The target is a head decoration protein from Hyphomicrobiales, possibly a single domain of it: MALNETNTYRPEALLSGTMPVYSEPDTYAVGAVVAANTVVGRVTASKKLVKSVKTASDGSQKPVGIAVADVDASAGDAVGPTYKAGCFNPDGLVIDASFTGDDLRLAFEGTPIFIRKTLNLTTV

The starting binder is a nanobody (VHH): QLQLVESGGGLVQAGGSMRLSCAASGTDSPDYEGWHRQAPGKQRELVAKIVFGRISYDDSVKGRFTISRDNTKNTVYLQMNSLKVEDTAVYYCAAVDVRLSGRLYWGQGTQVTVSS

In silico complex, binder last:
Amino acid sequence: MALNETNTYRPEALLSGTMPVYSEPDTYAVGAVVAANTVVGRVTASKKLVKSVKTASDGSQKPVGIAVADVDASAGDAVGPTYKAGCFNPDGLVIDASFTGDDLRLAFEGTPIFIRKTLNLTTV
Amino acid sequence: QLQLVESGGGLVQAGGSMRLSCAASGTDSPDYEGWHRQAPGKQRELVAKIVFGRISYDDSVKGRFTISRDNTKNTVYLQMNSLKVEDTAVYYCAAVDVRLSGRLYWGQGTQVTVSS
């Protein structure tokens, strides 16, 4: 079945087509409330996670991961599982509106997190 | 932009009841809604919250306070029964919409004074 990327060649499972997902615990800063699949950045001074906002200036404007689960740090720091690697469809992510066009994909360039829109199955 | 307006505070005698309201604008369905309070000379503390649909209370108010939401008015309430002098504080509404900034927004606060 052909994909929207019709010039993409996918021989039988050589590359599987599935990228491993890796996650590990990380600390979310007090005052943060994030839903599962939220793109998060790290505040440089505290080294803790909040939702990434491209217009921020505290370091969190640079995305570093994706929340695996809902995290409620409203009353204090909270630990939550955080994706550090994988291939993610941006339509399933919670992304601040300050990231437009290719901003998020380019922000993760050079990292093991890849942003790729779900393909329309034109393989056939 | 998310904005919160509290109302319903005032003076009440110990043992009495009072209901606080917090009307939100700039969002249809906050993911976090909470009430916090700050007594004179003390730090702001959580009283009650609704987070991703789950309700929880500080131990000091369990059984006496009830948080609830009216989705049609985009308003969250704090029903306070069996009030004690120790409940005297400025009460603040807080909310988060995870699609906006994912950070707490605060109202201006409303004074609750419980007299003996």

The site consists mostly of target loops. One stretch, Gly31 to Ala35, is nonpolar and centres on Val33. Another presents the polar Asp70, Asp72 and Ser74, and a strand adds Lys51. The nanobody reaches this surface with all three binding loops, CDR1, CDR2 and CDR3. Numbering is sequential along each chain and follows no antibody scheme.

Every structure and binding verdict here comes from computation, not experiment. Each mutant is built from, and compared with, the incumbent, meaning the best design so far.

## Mutant 1: V51A

Q: Could you tell me whether V51A loses or gains predicted affinity relative to the starting design?

A: It loses predicted affinity. Binder Val51, in CDR2, rests against target Asp72. With the smaller alanine, the nanobody cannot be placed reliably, so the valine may help support this version of the interface.

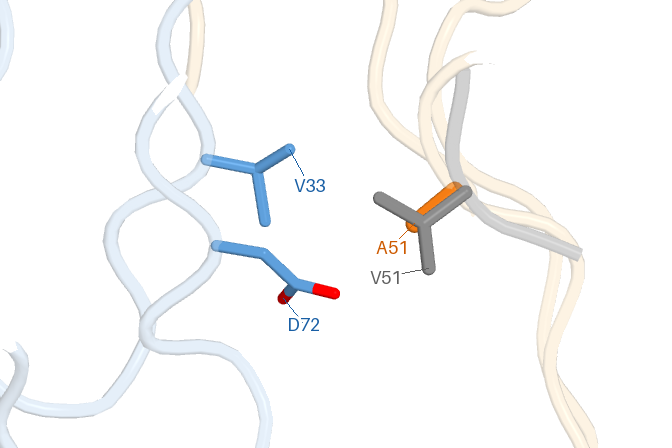
V51A beside target Val33 and Asp72, with the old side chain gray, the new one orange and target residues blue. Each close-up shows one of several predicted models, with close polar atoms joined by dashes; the text goes by what most predictions agree on, which may be fewer bonds.

## Mutant 2: P30F

Q: How does predicted binding shift, if at all, with P30F?

A: It hardly shifts, and the starting design remains the incumbent. Binder position 30, in CDR1, makes no lasting target contact as either proline or phenylalanine, so the aromatic ring adds no evident binding surface.

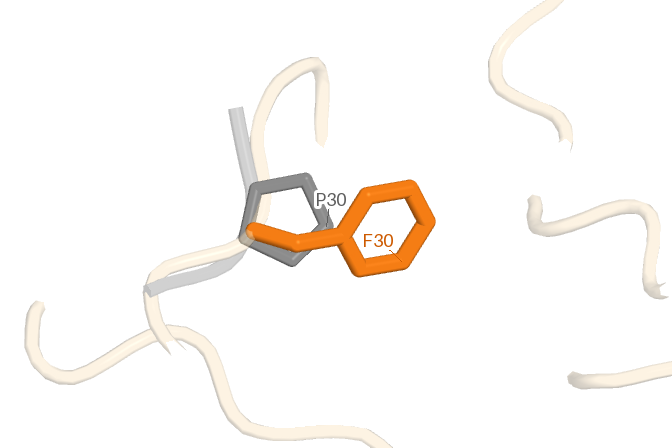
P30F, with no target residue near enough to draw.

## Mutant 3: R103S

Q: Is R103S predicted to bind the target more tightly than the incumbent?

A: Yes, modelled binding is tighter, and R103S is carried forward. Binder Arg103, in CDR3, only grazes target Gly31, while serine grazes both Gly31 and Val33. Binder Arg99 and Leu100 also lose their backbone hydrogen bonds to target Lys51. Removing a long, charged side chain may let the loop settle differently, but the contacts alone do not explain the gain.

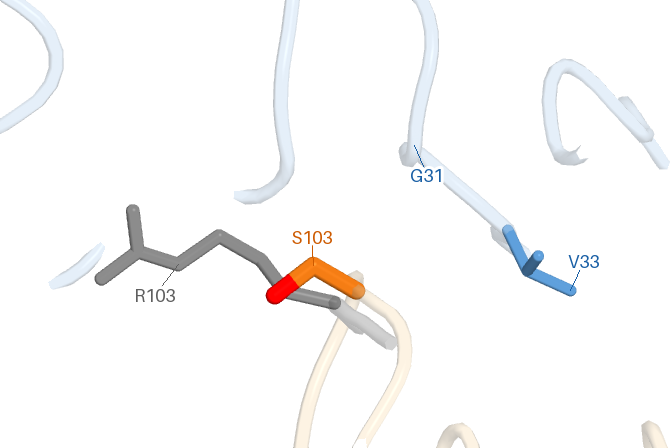
R103S beside target Gly31 and Val33.

## Mutant 4: F52H+S103M

Q: I need predicted binding at least as good as the incumbent's. Does F52H+S103M clear that bar?

A: No, it falls far short. Binder Phe52, in CDR2, lies against target Val33, Ala35 and Asp70, while binder Ser103 sits at the interface's edge. The mutant has no dependable binding geometry. Histidine's polarity may suit the largely nonpolar patch poorly, or methionine may crowd the edge; the effects cannot be separated.

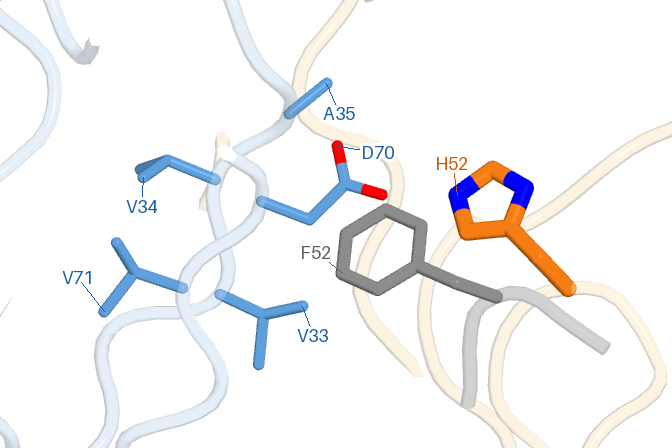
F52H overlaid on the earlier pose, near target Val33, Ala35 and Asp70.

## Mutant 5: V51A

Q: With Ser103 now in the binder, does V51A lose or gain predicted affinity?

A: It loses a great deal. Binder Val51 still leans on target Asp72 in the incumbent, and trimming it again leaves the nanobody's position uncertain. R103S by itself does not make this change tolerable.

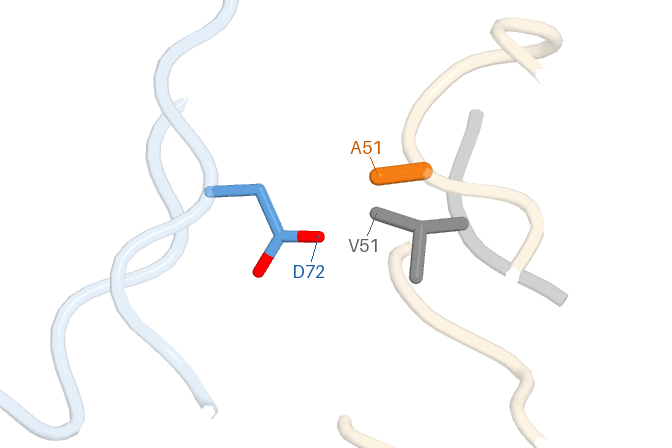
V51A beside target Asp72.

## Mutant 6: P30F+V51A

Q: Can you tell me how predicted binding shifts, if at all, with P30F+V51A?

A: It shifts sharply upward, and both changes join R103S in the incumbent. Binder Ala51 only brushes target Asp72, while binder Tyr32 gains a contact with that aspartate. Binder Phe30 still has no steady target partner.

V51A alone fares far worse on this same background, and P30F alone is neutral on the starting one, so the gain appears to depend on the combination. Perhaps replacing proline reshapes CDR1 and alanine leaves room for Tyr32, though the contacts do not establish this.

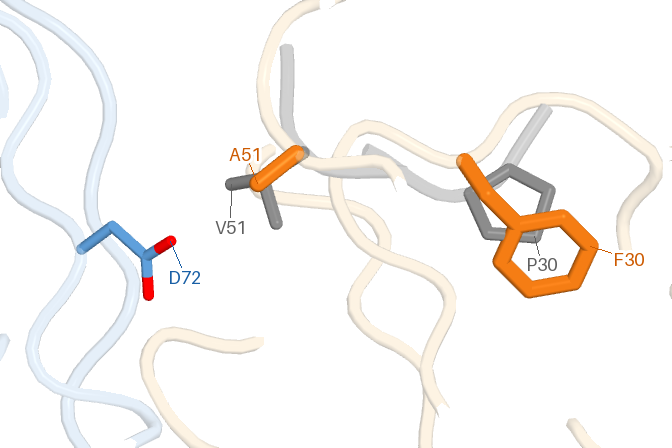
P30F+V51A, with target Asp72.

## Mutant 7: Y32V+K49L

Q: Does Y32V+K49L bind more tightly than the incumbent in the model?

A: No; predicted binding is far weaker. Binder Tyr32 contacts target Val33, Asp72 and Ser74, and binder Lys49 forms a salt bridge with Asp72. Both hydrogen-bond to Ser74. Valine and leucine side chains offer neither charge nor hydrogen bonds, which plausibly explains why no convincing complex emerges.

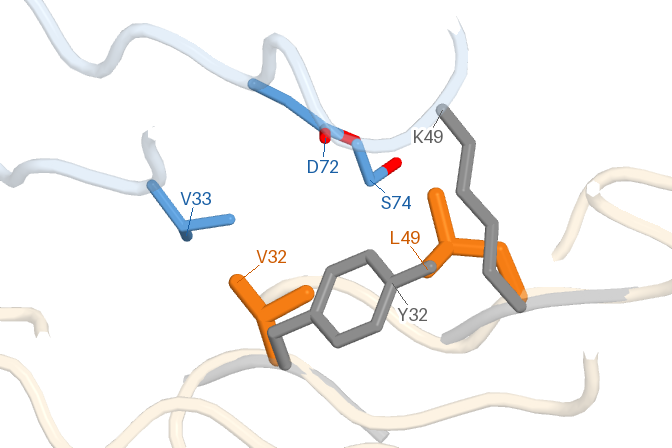
Y32V+K49L overlaid on the earlier pose, near target Val33, Asp72 and Ser74.

## Mutant 8: V96F+L104T

Q: The bar is the incumbent's predicted affinity. Does V96F+L104T reach it?

A: No, it misses widely. In CDR3, binder Val96 touches target Val33. Binder Leu104 covers target Gly31, Val33 and Ser74, and its backbone hydrogen-bonds to that of Gly31. The mutant's placement is unresolved. Phenylalanine may be too bulky, threonine too small and polar, or both.

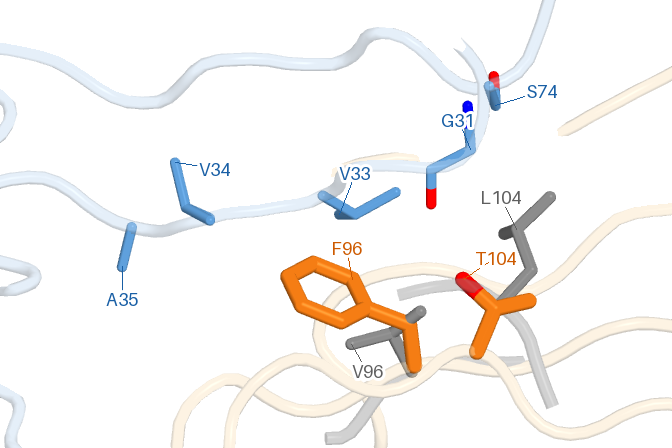
V96F+L104T overlaid on the earlier pose, near target Gly31, Val33 and Ser74.

## Mutant 9: Y32N

Q: Would you tell me whether Y32N loses or gains affinity relative to the incumbent?

A: It is predicted to lose heavily, and no reliable bound arrangement remains. Asparagine can form hydrogen bonds, but it probably lacks the reach and broad ring with which binder Tyr32 spans target Val33, Asp72 and Ser74.

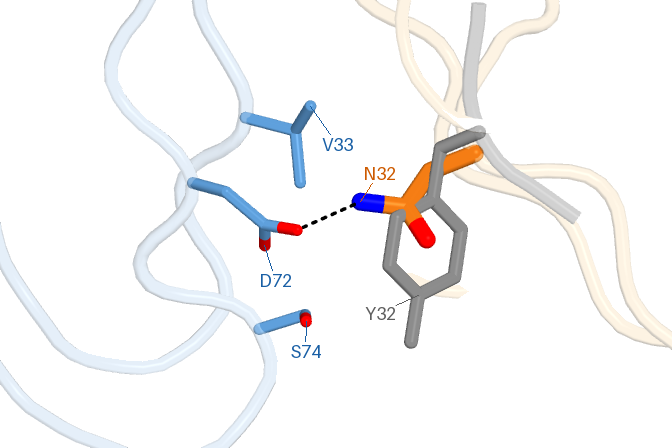
Y32N beside target Val33, Asp72 and Ser74.

## Mutant 10: Y32F+R99S

Q: Which way, if any, does binding shift with Y32F+R99S?

A: Predicted binding shifts far downward, and the complex becomes uncertain. Phenylalanine keeps the ring of binder Tyr32 but lacks the hydroxyl for hydrogen bonding to target Ser74. Binder Arg99 only skims target Lys51, making the hydroxyl the likelier cause, although neither change is tested alone.

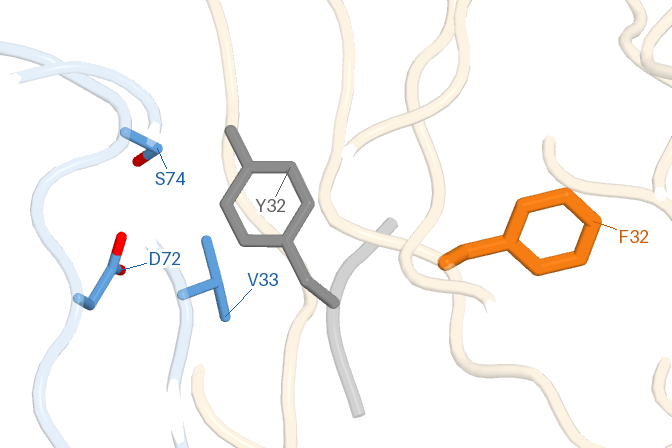
Y32F overlaid on the earlier pose, near target Val33, Asp72 and Ser74.

## Mutant 11: K49H

Q: Is K49H expected to hold the target more tightly than the incumbent?

A: No; computed binding is much weaker, with no trustworthy placement. Binder Lys49 pairs its positive charge with target Asp72 and hydrogen-bonds to Ser74. Histidine is shorter and mostly uncharged at neutral pH, so it probably cannot maintain those links.

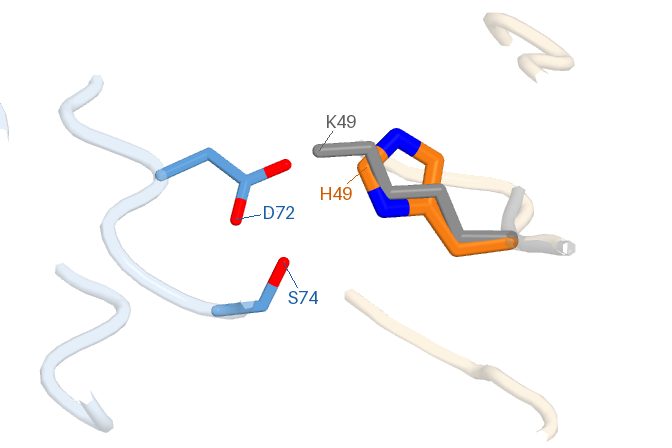
K49H overlaid on the earlier pose, near target Asp72 and Ser74.

## Mutant 12: F52Y+V98L

Q: I need a binder that at least matches the incumbent. Does F52Y+V98L qualify?

A: No, it is predicted to fall well short. Binder Phe52 and Val98 both press against target Val33, Val34 and Ala35. Phe52 also meets target Asp70, and Val98 has a backbone hydrogen bond to target Lys51. The mutant finds no clear fit, suggesting that this shared patch tolerates an added hydroxyl, a longer side chain or their combination poorly.

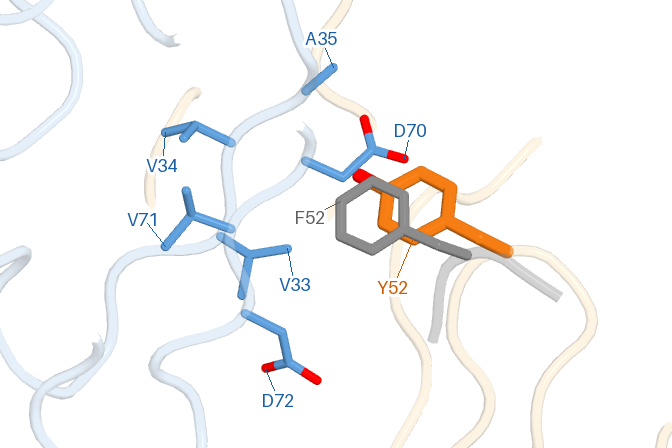
F52Y overlaid on the earlier pose, near target Val33, Val34, Ala35 and Asp70.

## Mutant 13: F52L

Q: Does F52L lose or gain predicted affinity against the incumbent?

A: It loses by a wide margin, and its contacts cannot be assigned with confidence. Leucine keeps binder position 52 nonpolar, so that property alone seems insufficient. Phenylalanine's flat ring probably fits target Val33 to Ala35 better than a branched chain does.

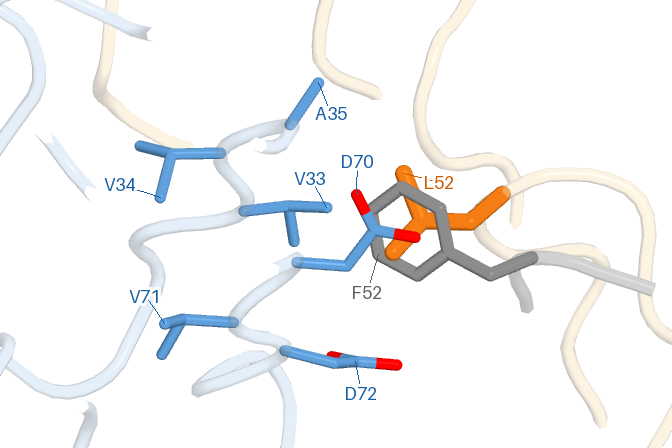
F52L beside target Val33, Val34, Ala35 and Asp70.

## Mutant 14: G102N

Q: Could you say how binding shifts, if at all, with G102N?

A: It shifts steeply downward in the prediction. Binder Gly102 shares a backbone-to-backbone hydrogen bond with target Val33, whereas the mutant has no well-defined interface. Glycine permits close approach and unusual backbone angles, and adding a side chain may compromise either.

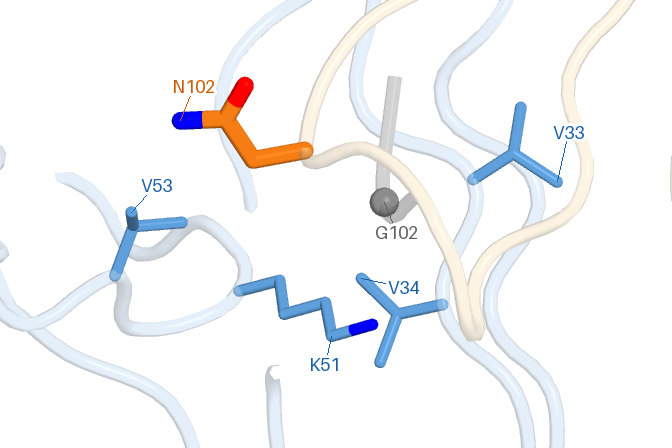
G102N beside target Val33, Val34, Lys51 and Val53.

## Mutant 15: F52G+G102V

Q: Does F52G+G102V bind the target more tightly than the incumbent?

A: No; modelled binding is far weaker, and the nanobody's orientation is in doubt. F52G removes the ring that covers target Val33 to Ala35. G102V adds a branched side chain where the binder's backbone meets that of Val33. Either could account for the loss.

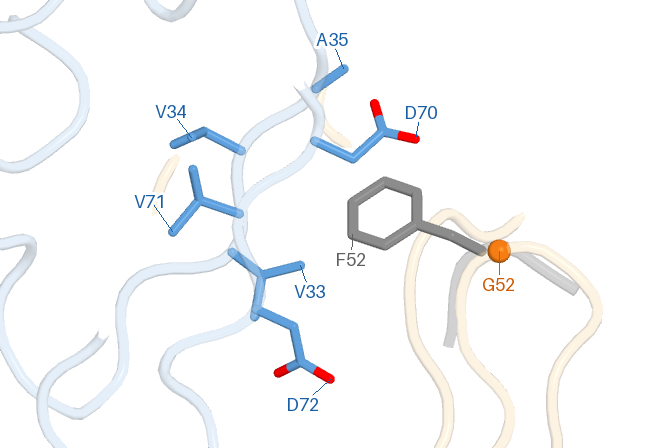
F52G overlaid on the earlier pose, near target Val33, Val34, Ala35 and Asp70.

## Mutant 16: S103R+L104F

Q: If the incumbent sets the bar for predicted binding, does S103R+L104F clear it?

A: No, it lands far below. Binder Ser103 lightly touches target Gly31, Ala32 and Val33, next to binder Leu104 and its backbone bond to Gly31. The mutant yields no credible complex. Restoring arginine undoes an earlier favorable change, and phenylalanine may overfill leucine's space, but their shares of the loss are unknown.

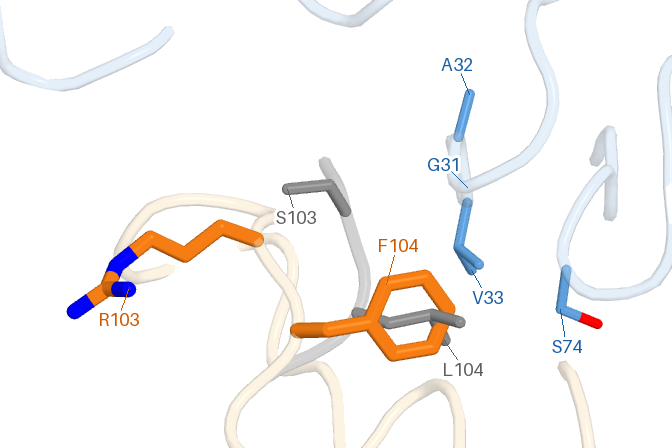
S103R+L104F beside target Gly31, Ala32, Val33 and Ser74.

## Mutant 17: F52M+V98F

Q: Can you tell me whether F52M+V98F loses or gains affinity?

A: It suffers a large predicted loss, with no settled way of binding. Both binder positions face target Val33 to Ala35, and both stay nonpolar. Flexible methionine may replace the ring at 52 poorly, while a ring at 98 may crowd the space that valine fits.

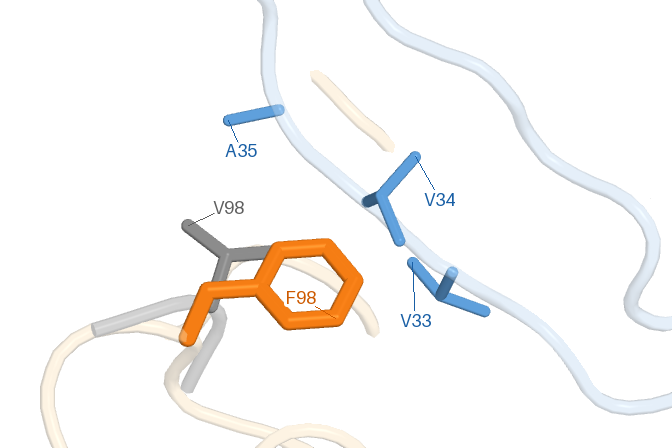
V98F overlaid on the earlier pose, near target Val33, Val34 and Ala35.

## Mutant 18: F52W

Q: How, if at all, does predicted binding shift with F52W?

A: It shifts far downward. Binder Trp52 still lies against target Val33, Val34 and Asp70 but loses Ala35, and binder Lys49 loses its hydrogen bond to target Ser74. The larger ring seems to sit differently and disturb the neighboring polar contacts.

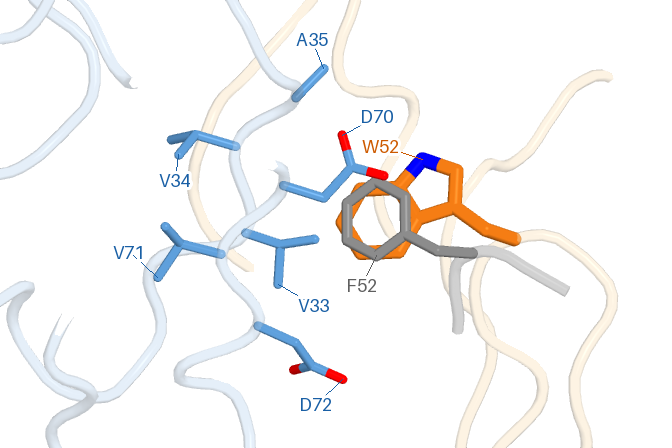
F52W beside target Val33, Val34, Ala35 and Asp70.

## What the target wants

The best design overall is P30F+V51A+R103S, from mutant 6, which is predicted to bind far better than the start: QLQLVESGGGLVQAGGSMRLSCAASGTDSFDYEGWHRQAPGKQRELVAKIAFGRISYDDSVKGRFTISRDNTKNTVYLQMNSLKVEDTAVYYCAAVDVRLSGSLYWGQGTQVTVSS

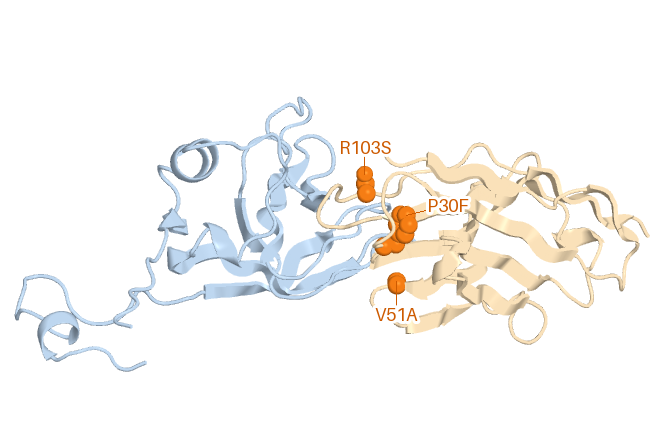
The final complex, with the target pale blue, the binder pale orange and the side chains changed by P30F+V51A+R103S as orange spheres.

The predictions favor a closely fitted nonpolar cover over target Val33 and its neighbors, supplied by binder Tyr32, Phe52, Val96, Val98 and Leu104. Position 52 prefers phenylalanine to both the smaller leucine and the larger tryptophan. Valines at 96 and 98 and leucine at 104 look worth keeping, though each is altered only alongside another change. Framework Leu46 adds a contact with target Ala75.

On the polar side, the predictions favor binder Lys49 for its salt bridge to target Asp72, and both Lys49 and Tyr32 for hydrogen bonds to target Ser74. CDR3 contributes backbone hydrogen bonds from Val98, Gly102 and Leu104 to target Lys51, Val33 and Gly31, respectively. It fares best with glycine at 102 and a small serine at 103.

The changes to avoid, by these predictions, are removing the binder's charge at 49, replacing Tyr32, resizing Phe52 and adding a side chain at 102. Ala51 is favored only together with Phe30, so those two should be kept as a pair, even though Phe30 makes no steady contact with the target.